# Mutating a nanobody against a DinB-like protein

A phenylalanine on a helix near the N-terminus was the landmark of this binding site, flanked by a proline, two tyrosines and an arginine. The target was a DinB-like domain-containing protein from Deinococcus, possibly one domain of it, and the binder was a 117-residue nanobody.

Target sequence: MNSVTRPQSGDYPPFYARYVNLAPEDDVVGAMLAQAPITRAAILSFAERPDFRYAPDKWSVKGVMGHMADTERVFGFRALWFARADPSPLPGFEQDGWMAASDFEAQPLEALLAGFEAARTSNLHLLRQLAPEAWERRGQASGHDFTVRAYAHLLLGHERAHLQILAERYT

Starting nanobody: QVQLVESGGGLVQPGGSLRLSCAASRSPLSDYPSGWYRQAPGKERESVASHLEDDDTIYADSVKGRFTISRDNAKNTVYLQMNSLKPEDTAVYYCTTLGELDIEPSWGQGTQVTVSS

Predicted structure:
């Protein structure tokens, strides 16, 4: 039986506890499946104001959605890398620089959402196929050490963090 | 993104003290975890001290009792007080934080601490 449990102390840097705590479920794959329609509905509630920013220096709704898709791809790749026991450390990325280099504002919100959903689907297929021992494998990204299990919860926790901010501040 | 600038490094004799400062701009540190890491030549970067958003602090065993992390929210600055310094504390010290909704930590440029015997 897959003993998918939430990450423990030492599975991620303490700095990331904020995100991990937003994904407390022991069955993170099941939680991601249940989250998908919630995320879709939340994002599409902005269909009439996709360019809205709650302050001049904050991302638009499109920017947030594009960033979520980028993060899904990066974190999914890190999970894959660690699950394959590759010893090479992975670099970080500069999310504001990536936003500045993006074409998110030129895309329909629905297309950005579809990009996130495609990346999520790919990640779910990866995670469902992992042997139990792969979930405990570790790797280094951006100078920090993580387990595969931690990244699975970070995928969900980061998604939920952005949805909370969208609900609370993009009013 | 938060910008971080470290200062206060230098050359000190064993047993001496230094206080490192990390001034933040563009975002307040008060709502986010902050910390100090160090990297000695030929070694991996390692955690030294962390100040979590609930004011809990975490220290590496090698510095516990000698180093103290603190934060001054009015100055948007996090500090590392380093006492009873040893030659093995020689490293470049980096300030770091993980801001709201950031997925990558922000890092300063580093400040050199050298403890000469």
């Amino acid at each position: 039986m897959n003993s998918v449990t939430r990450p423990q102390s030492g599975d991620y840097p303490p700095f990331y506890a904020r995100y991990v705590n937003l994904a407390p479920e022991d069955d993170v794959v099941g939680a991601m499946l249940a989250q998908a329609p919630i995320t879709r509905a939340a994002i599409l509630s902005f269909a009439e104001r996709p360019d809205f920013r709650y302050a001049p220096d904050k991302w638009s709704v499109k920017g947030v959605m594009g960033h979520m898709a980028d993060t899904e791809r990066v974190f999914g790749f890190r999970a894959l890398w660690f699950a394959r026991a590759d010893p090479s450390p992975l670099p970080g990325f500069e999310q504001d620089g990536w936003m500045a280099a993006s074409d998110f504002e030129a895309q329909p919100l629905e297309a950005l959402l579809a990009g996130f959903e495609a990346a999520r689907t790919s990640n779910l297929h990866l995670l469902r196929q992992l042997a139990p021992e792969a979930w405990e494998r570790r790797g280094q990204a951006s100078g920090h050490d993580f387990t595969v299990r931690a990244y699975a919860h970070l995928l969900l926790g980061h998604e939920r963090a952005h949805l909370q901010i969208l609900a609370e501040r993009y009013t | 993104q938060v910008q971080l600038v470290e200062s206060g490094g230098g050359l000190v004799q064993p047993g001496g003290s230094l206080r490192l400062s990390c001034a933040a701009s563009r975002s307040p540190l008060s709502d986010y975890p902050s910390g100090w890491y160090r990297q000695a030549p030929g070694k991996e970067r390692e955690s030294v001290a962390s100040h979590l958003e609930d004011d809990d602090t975490i220290y590496a065993d090698s510095v516990k009792g000698r180093f103290t992390i603190s934060r001054d929210n009015a100055k948007n600055t996090v500090y590392l007080q380093m006492n009873s310094l040893k030659p093995e504390d020689t490293a470049v010290y980096y300030c770091t934080t993980l801001g709201e909704l950031d997925i990558e930590p922000s890092w300063g440029q580093g400040t050199q601490v050298t403890v000469s015997s």

All structures and binding outcomes here were computed, and none was measured. Residues are numbered sequentially along each chain, without an antibody numbering scheme. Each trial mutated the parent sequence, meaning the best design so far, and was compared with it.

## Trial 1: Y32I and S34R

The Y32I and S34R changes were predicted to hurt binding severely. In the parent's CDR1, Tyr32 lay against target Arg18, and Ser34 grazed target Phe15. A long, charged arginine may have fitted poorly beside that ring, but the variant had no reliable pose to show what happened.

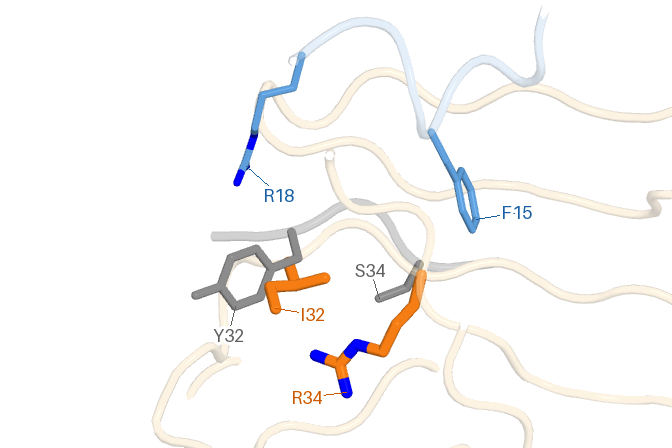
Y32I and S34R overlaid on the parent's pose near target Phe15 and Arg18, with old side chains gray, new ones orange and target residues blue. The close-ups each come from a single predicted structure, whose polar contacts are dashed; the text counts only contacts that most of the models share.

## Trial 2: Y32F, P33E, L98F and E100Y

Following Y32F, P33E, L98F and E100Y, the complex showed greatly impaired predicted binding. The parent's Pro33 and CDR3 Leu98 both rested on target Phe15, while its Glu100 formed a salt bridge with target Arg169. The mutations put a charge at a hydrophobic contact and removed the bridging acid. Either could have mattered, though no dependable pose emerged.

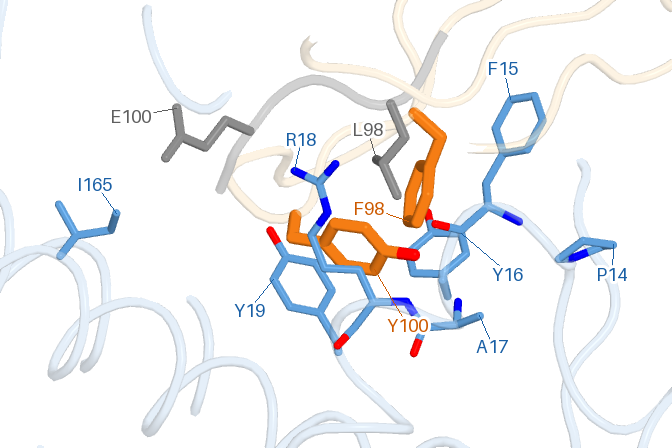
E100Y and L98F overlaid on the parent's pose near target Phe15, Tyr16, Arg18 and Ile165.

## Trial 3: D56R and D102E

The takeaway for D56R with D102E was that predicted binding improved. CDR2 position 56 made no lasting target contact with either side chain. In CDR3, the longer Glu102 kept a backbone hydrogen bond to target Tyr19 but lost the aspartate's bond to target Gln95, which the backbone of binder Leu101 now engaged.

Binder Ile103 traded contact with target His67 for Tyr19, and binder Glu104 gained a hydrogen bond to the target's Phe93 backbone. The loop may have settled more favorably, although neither mutation was tested alone. Both were carried forward.

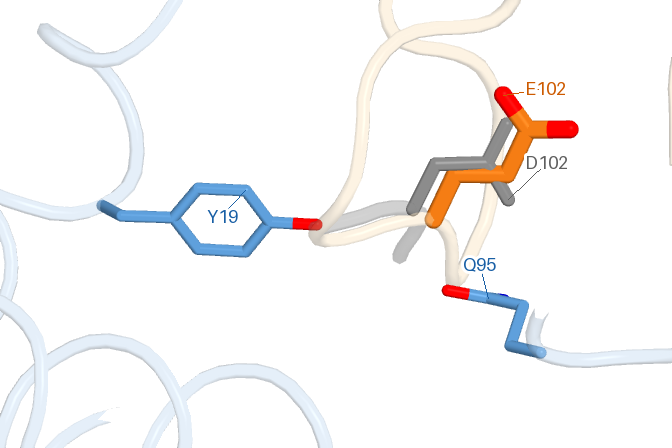
D102E with target Tyr19 and Gln95.

## Trial 4: P33M

In the P33M variant, the modelled interaction was strengthened. Pro33 in CDR1 had contacted only target Phe15, whereas the long, flexible methionine also reached target Arg18. That wider coverage apparently outweighed the contacts lost from binder Leu52 and Ile58 to target Pro14, and from binder Leu98 to target Tyr19. Met33 joined the parent sequence.

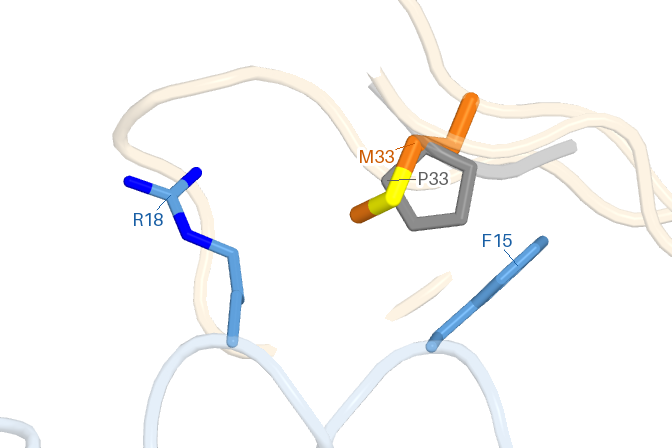
P33M with target Phe15 and Arg18.

## Trial 5: S34T, L98Y, E100D and P105I

According to the model, S34T, L98Y, E100D and P105I together likely diminished binding sharply. In the parent, Leu98 met target Phe15, Glu100 paired with target Arg169, and Pro105 leaned on target His144. Added bulk, a shorter acid or the loss of proline's rigidity could each have disturbed CDR3. Without a trustworthy pose, the cause remained open.

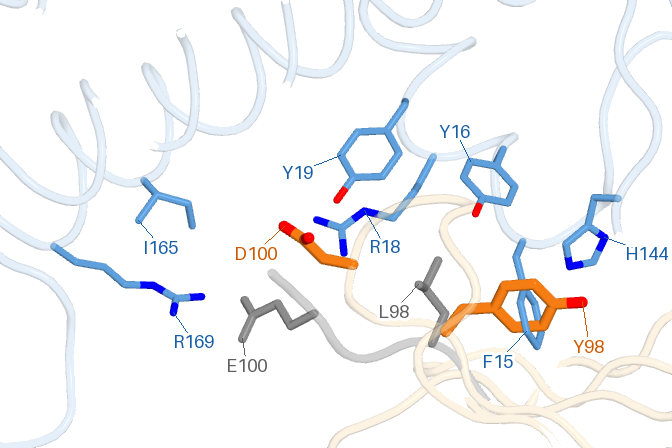
E100D and L98Y overlaid on the parent's pose near target Phe15, Tyr16 and Arg169.

## Trial 6: I103T

Between the parent sequence and the I103T variant, neither was clearly the better predicted binder. Ile103 in CDR3 sat among target Tyr19, Phe75, Phe93 and His158, with backbone hydrogen bonds to target Tyr16 and Gln95. Threonine kept those bonds and lost the Tyr19 packing, but added hydrogen bonds to target His67, Gln95 and His158.

This pocket offered both rings and polar partners, so the new bonds plausibly offset the smaller hydrophobic surface. The parent kept Ile103.

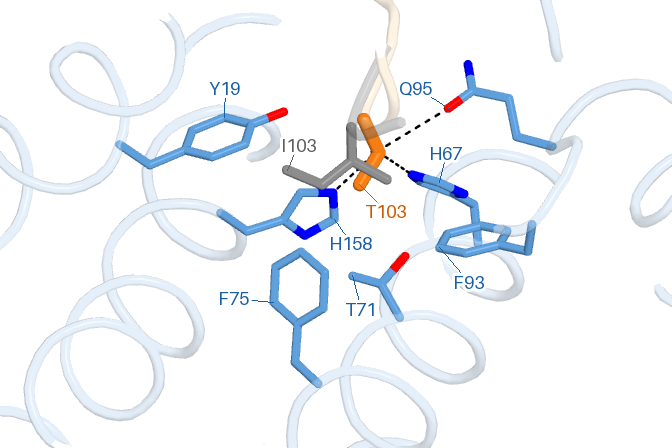
I103T with target Tyr19, His67, Phe75, Phe93, Gln95 and His158.

## Trial 7: E100P and E102G

The E100P and E102G changes hurt predicted binding. Binder Glu100 had supplied the salt bridge to target Arg169 and a backbone hydrogen bond to target Arg18. Proline, which has neither a charge nor a backbone NH, only brushed Arg18. Binder Gly102 still bonded to target Tyr19 but lacked the glutamate's packing against target Gln95. Either loss could have contributed.

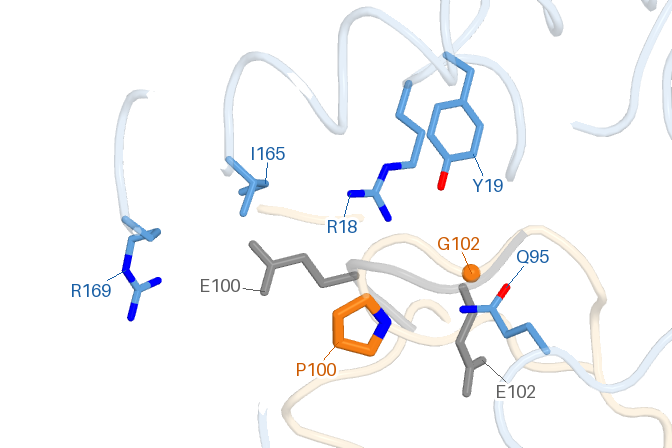
E102G and E100P with target Arg18, Tyr19, Gln95 and Arg169.

## Trial 8: E100S and L101G

Following E100S and L101G, the complex showed impaired binding in the prediction. Binder Ser100 could not maintain the Arg169 salt bridge and touched the target only lightly. Binder Gly101 gave up the leucine's packing on target Ile165 and its backbone bond to target Gln95.

The glycine backbone instead bonded to target Tyr19, His67, His158 and His162. Those extra hydrogen bonds apparently could not replace an ion pair and a hydrophobic contact.

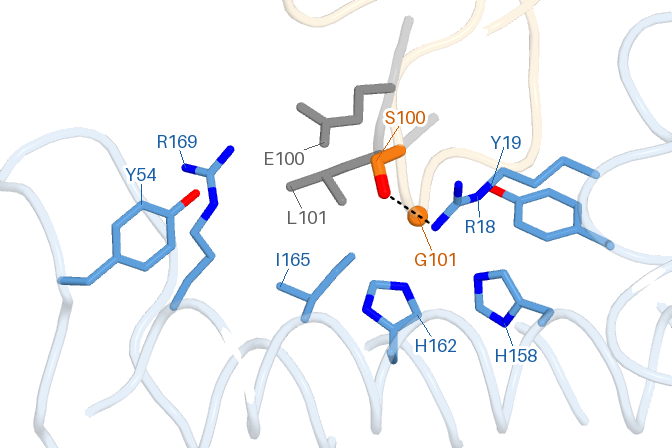
L101G and E100S with target Tyr19, His158, His162, Ile165 and Arg169.

## Trial 9: L52E

For L52E, the takeaway was that predicted binding deteriorated steeply. Leu52 in CDR2 had pressed against target Phe15, while the glutamate held no stable target contact. Binder Glu104 also lost its bond to the target's Phe93 backbone. A carboxylate is costly to strip of water and gains little from a phenyl ring, which probably made it unsuitable here.

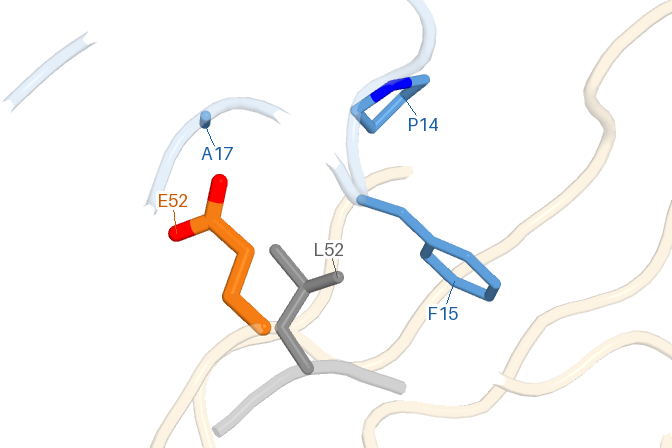
L52E with target Pro14, Phe15 and Ala17.

## Trial 10: S30K, S34T, L98M and I103V

In the variant carrying S30K, S34T, L98M and I103V, the computed interaction was strengthened. CDR1 position 30 stayed clear of the target, and binder Thr34 grazed target Phe15 as serine had. Binder Met98 extended the leucine's contact with target Phe15 to Tyr16, while binder Val103 kept the isoleucine's pocket contacts and backbone bonds.

Binder Leu52 regained target Pro14 and binder Leu101 bonded to target Tyr19, although binder Glu104 lost its Phe93 hydrogen bond. Better packing was a plausible explanation, but no single mutation could be credited. All four entered the parent sequence.

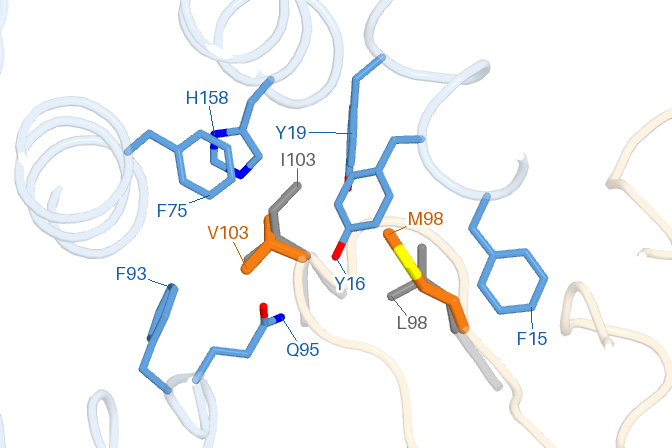
I103V and L98M with target Phe15, Tyr16, Tyr19, Phe75, Phe93 and His158.

## Trial 11: L52V and E104R

The model indicated that L52V with E104R likely diminished binding greatly. The shorter binder Val52 kept target Pro14 but no longer reached Phe15. In CDR3, Glu104 had formed a salt bridge with target Arg78, hydrogen-bonded to target Ser142 and packed against target Phe93. Arginine lost all three and paired with target Glu94 instead. That new bridge seemingly could not repay the losses at both positions.

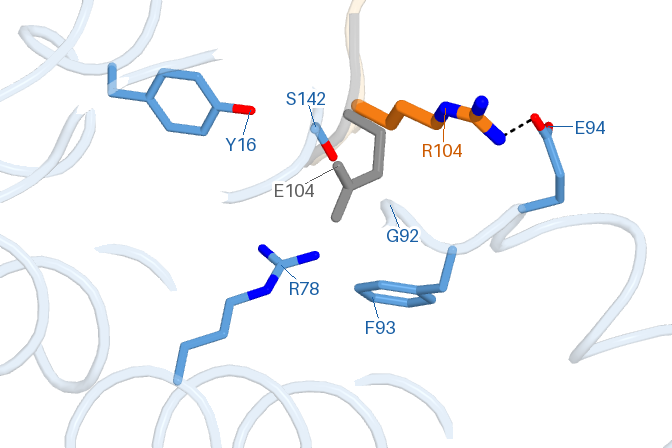
E104R with target Arg78, Phe93, Glu94 and Ser142.

## Trial 12: V103Y

Of the parent sequence and the V103Y variant, the better predicted binder was the parent. Binder Tyr103 kept the backbone bonds and gained packing and a hydrogen bond with target His162, but lost target Phe75 and Phe93. Neighboring binder Leu101 lost its contacts with target Tyr19 and His162. The ring was probably too large to sit where isoleucine, threonine and valine had fitted.

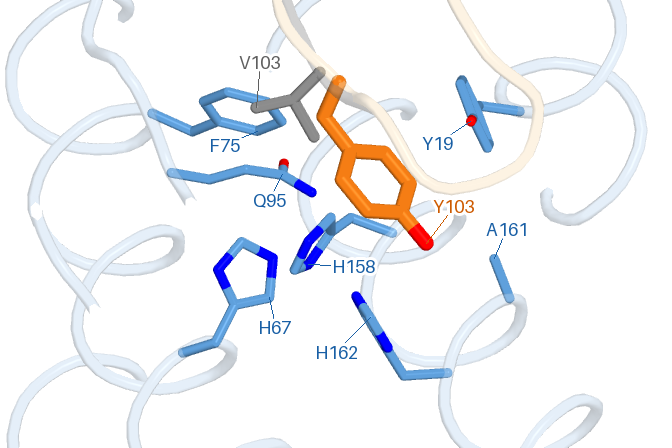
V103Y with target Tyr19, Phe75, Gln95, His158 and His162.

## Trial 13: M33N, L101T, V103M and E104Q

The M33N, L101T, V103M and E104Q changes were predicted to hurt binding badly. They made two hydrophobic binder contacts more polar, lengthened the pocket residue and neutralized the partner of target Arg78. No credible pose was obtained, so their effects could not be separated.

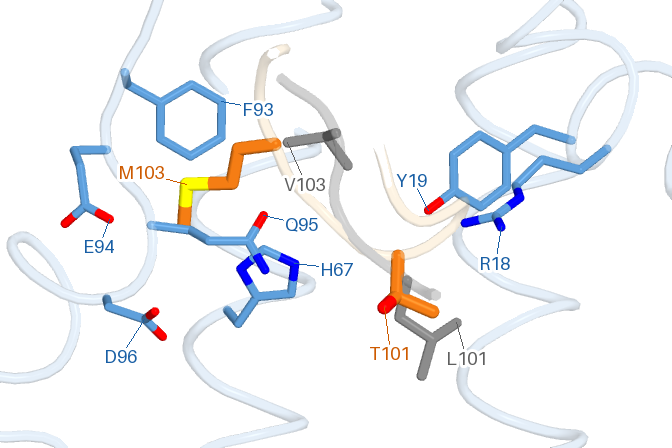
L101T and V103M overlaid on the parent's pose near target Tyr19, His67, Phe93 and Gln95.

## Trial 14: T34D and G35Q

Following T34D and G35Q, the complex showed much poorer predicted binding. Both CDR1 positions had only skimmed target Phe15. Asp34 still did, and Gln35 now packed against it. The binder even gained contacts with target Asp96 and His67, so the contacts did not explain the drop. Charge and bulk in a tight space may have been responsible.

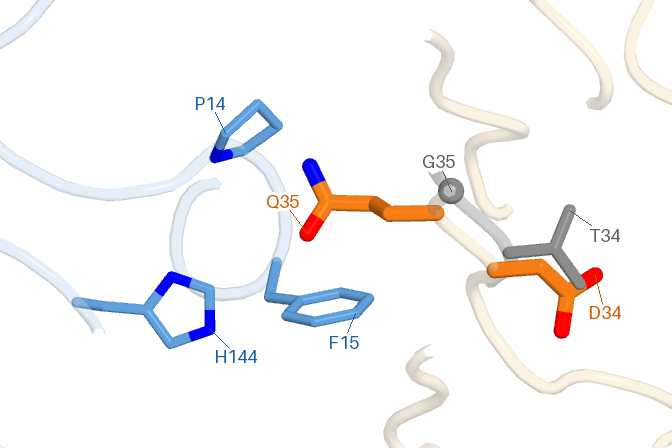
G35Q and T34D with target Pro14, Phe15 and His144.

## Trial 15: L52F and T97S

With L52F and T97S, predicted binding deteriorated. Binder Phe52 kept target Pro14 but lost Phe15, while CDR3 position 97 remained in marginal contact with Phe15. Binder Glu53 and Val103 also lost packing on target Arg18 and Tyr19, respectively. Every replacement for Leu52 had forfeited Phe15, suggesting that leucine's shape mattered, though T97S may have contributed here.

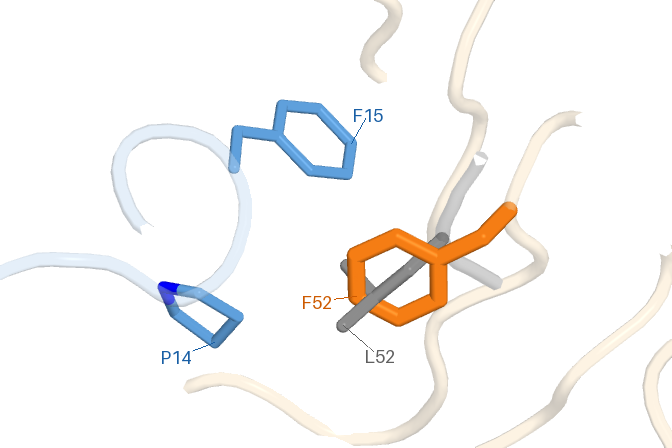
L52F with target Pro14 and Phe15.

## The resulting design

The best design came from trial 10 and carried S30K, P33M, S34T, D56R, L98M, D102E and I103V. Its interface was confidently modelled, and it was predicted to bind far better than the starting nanobody.

Final sequence: QVQLVESGGGLVQPGGSLRLSCAASRSPLKDYMTGWYRQAPGKERESVASHLEDDRTIYADSVKGRFTISRDNAKNTVYLQMNSLKPEDTAVYYCTTMGELEVEPSWGQGTQVTVSS

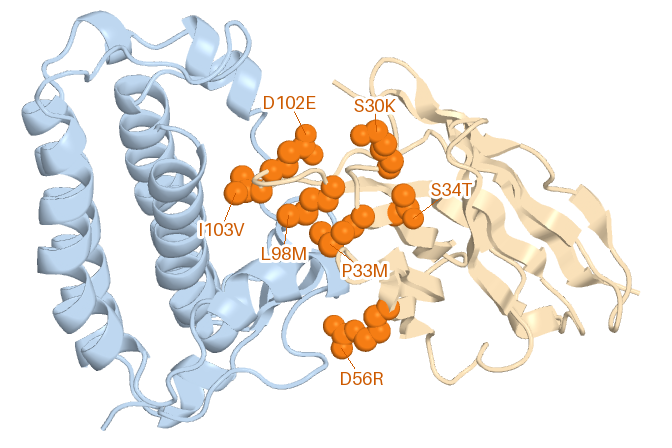
The final complex, with the target pale blue, the binder pale orange and side chains that differ from the start as orange spheres.

## What this target wants from a binder

The predictions favored aliphatic side chains around target Phe15 and its neighbors: methionine at binder position 33, leucine at 52, and methionine or leucine at 98. In the pocket lined by target Phe75, Phe93 and His158, they favored a compact, beta-branched residue at binder position 103, with its backbone bonded to target Tyr16 and Gln95.

The best design also kept binder Leu101 against target Ile165, and framework Tyr37 and Trp107 against target His144. Its Glu53, Glu100 and Glu104 paired with target Arg18, Arg169 and Arg78, respectively. Every variant that replaced Glu100 or Glu104 fared worse, though always with other mutations present.

The predictions argued against an acid at binder position 52 and tyrosine at 103. Less certainly, they disfavored charge or bulk at 34 and 35, and trading salt bridges and hydrophobic packing for extra backbone hydrogen bonds.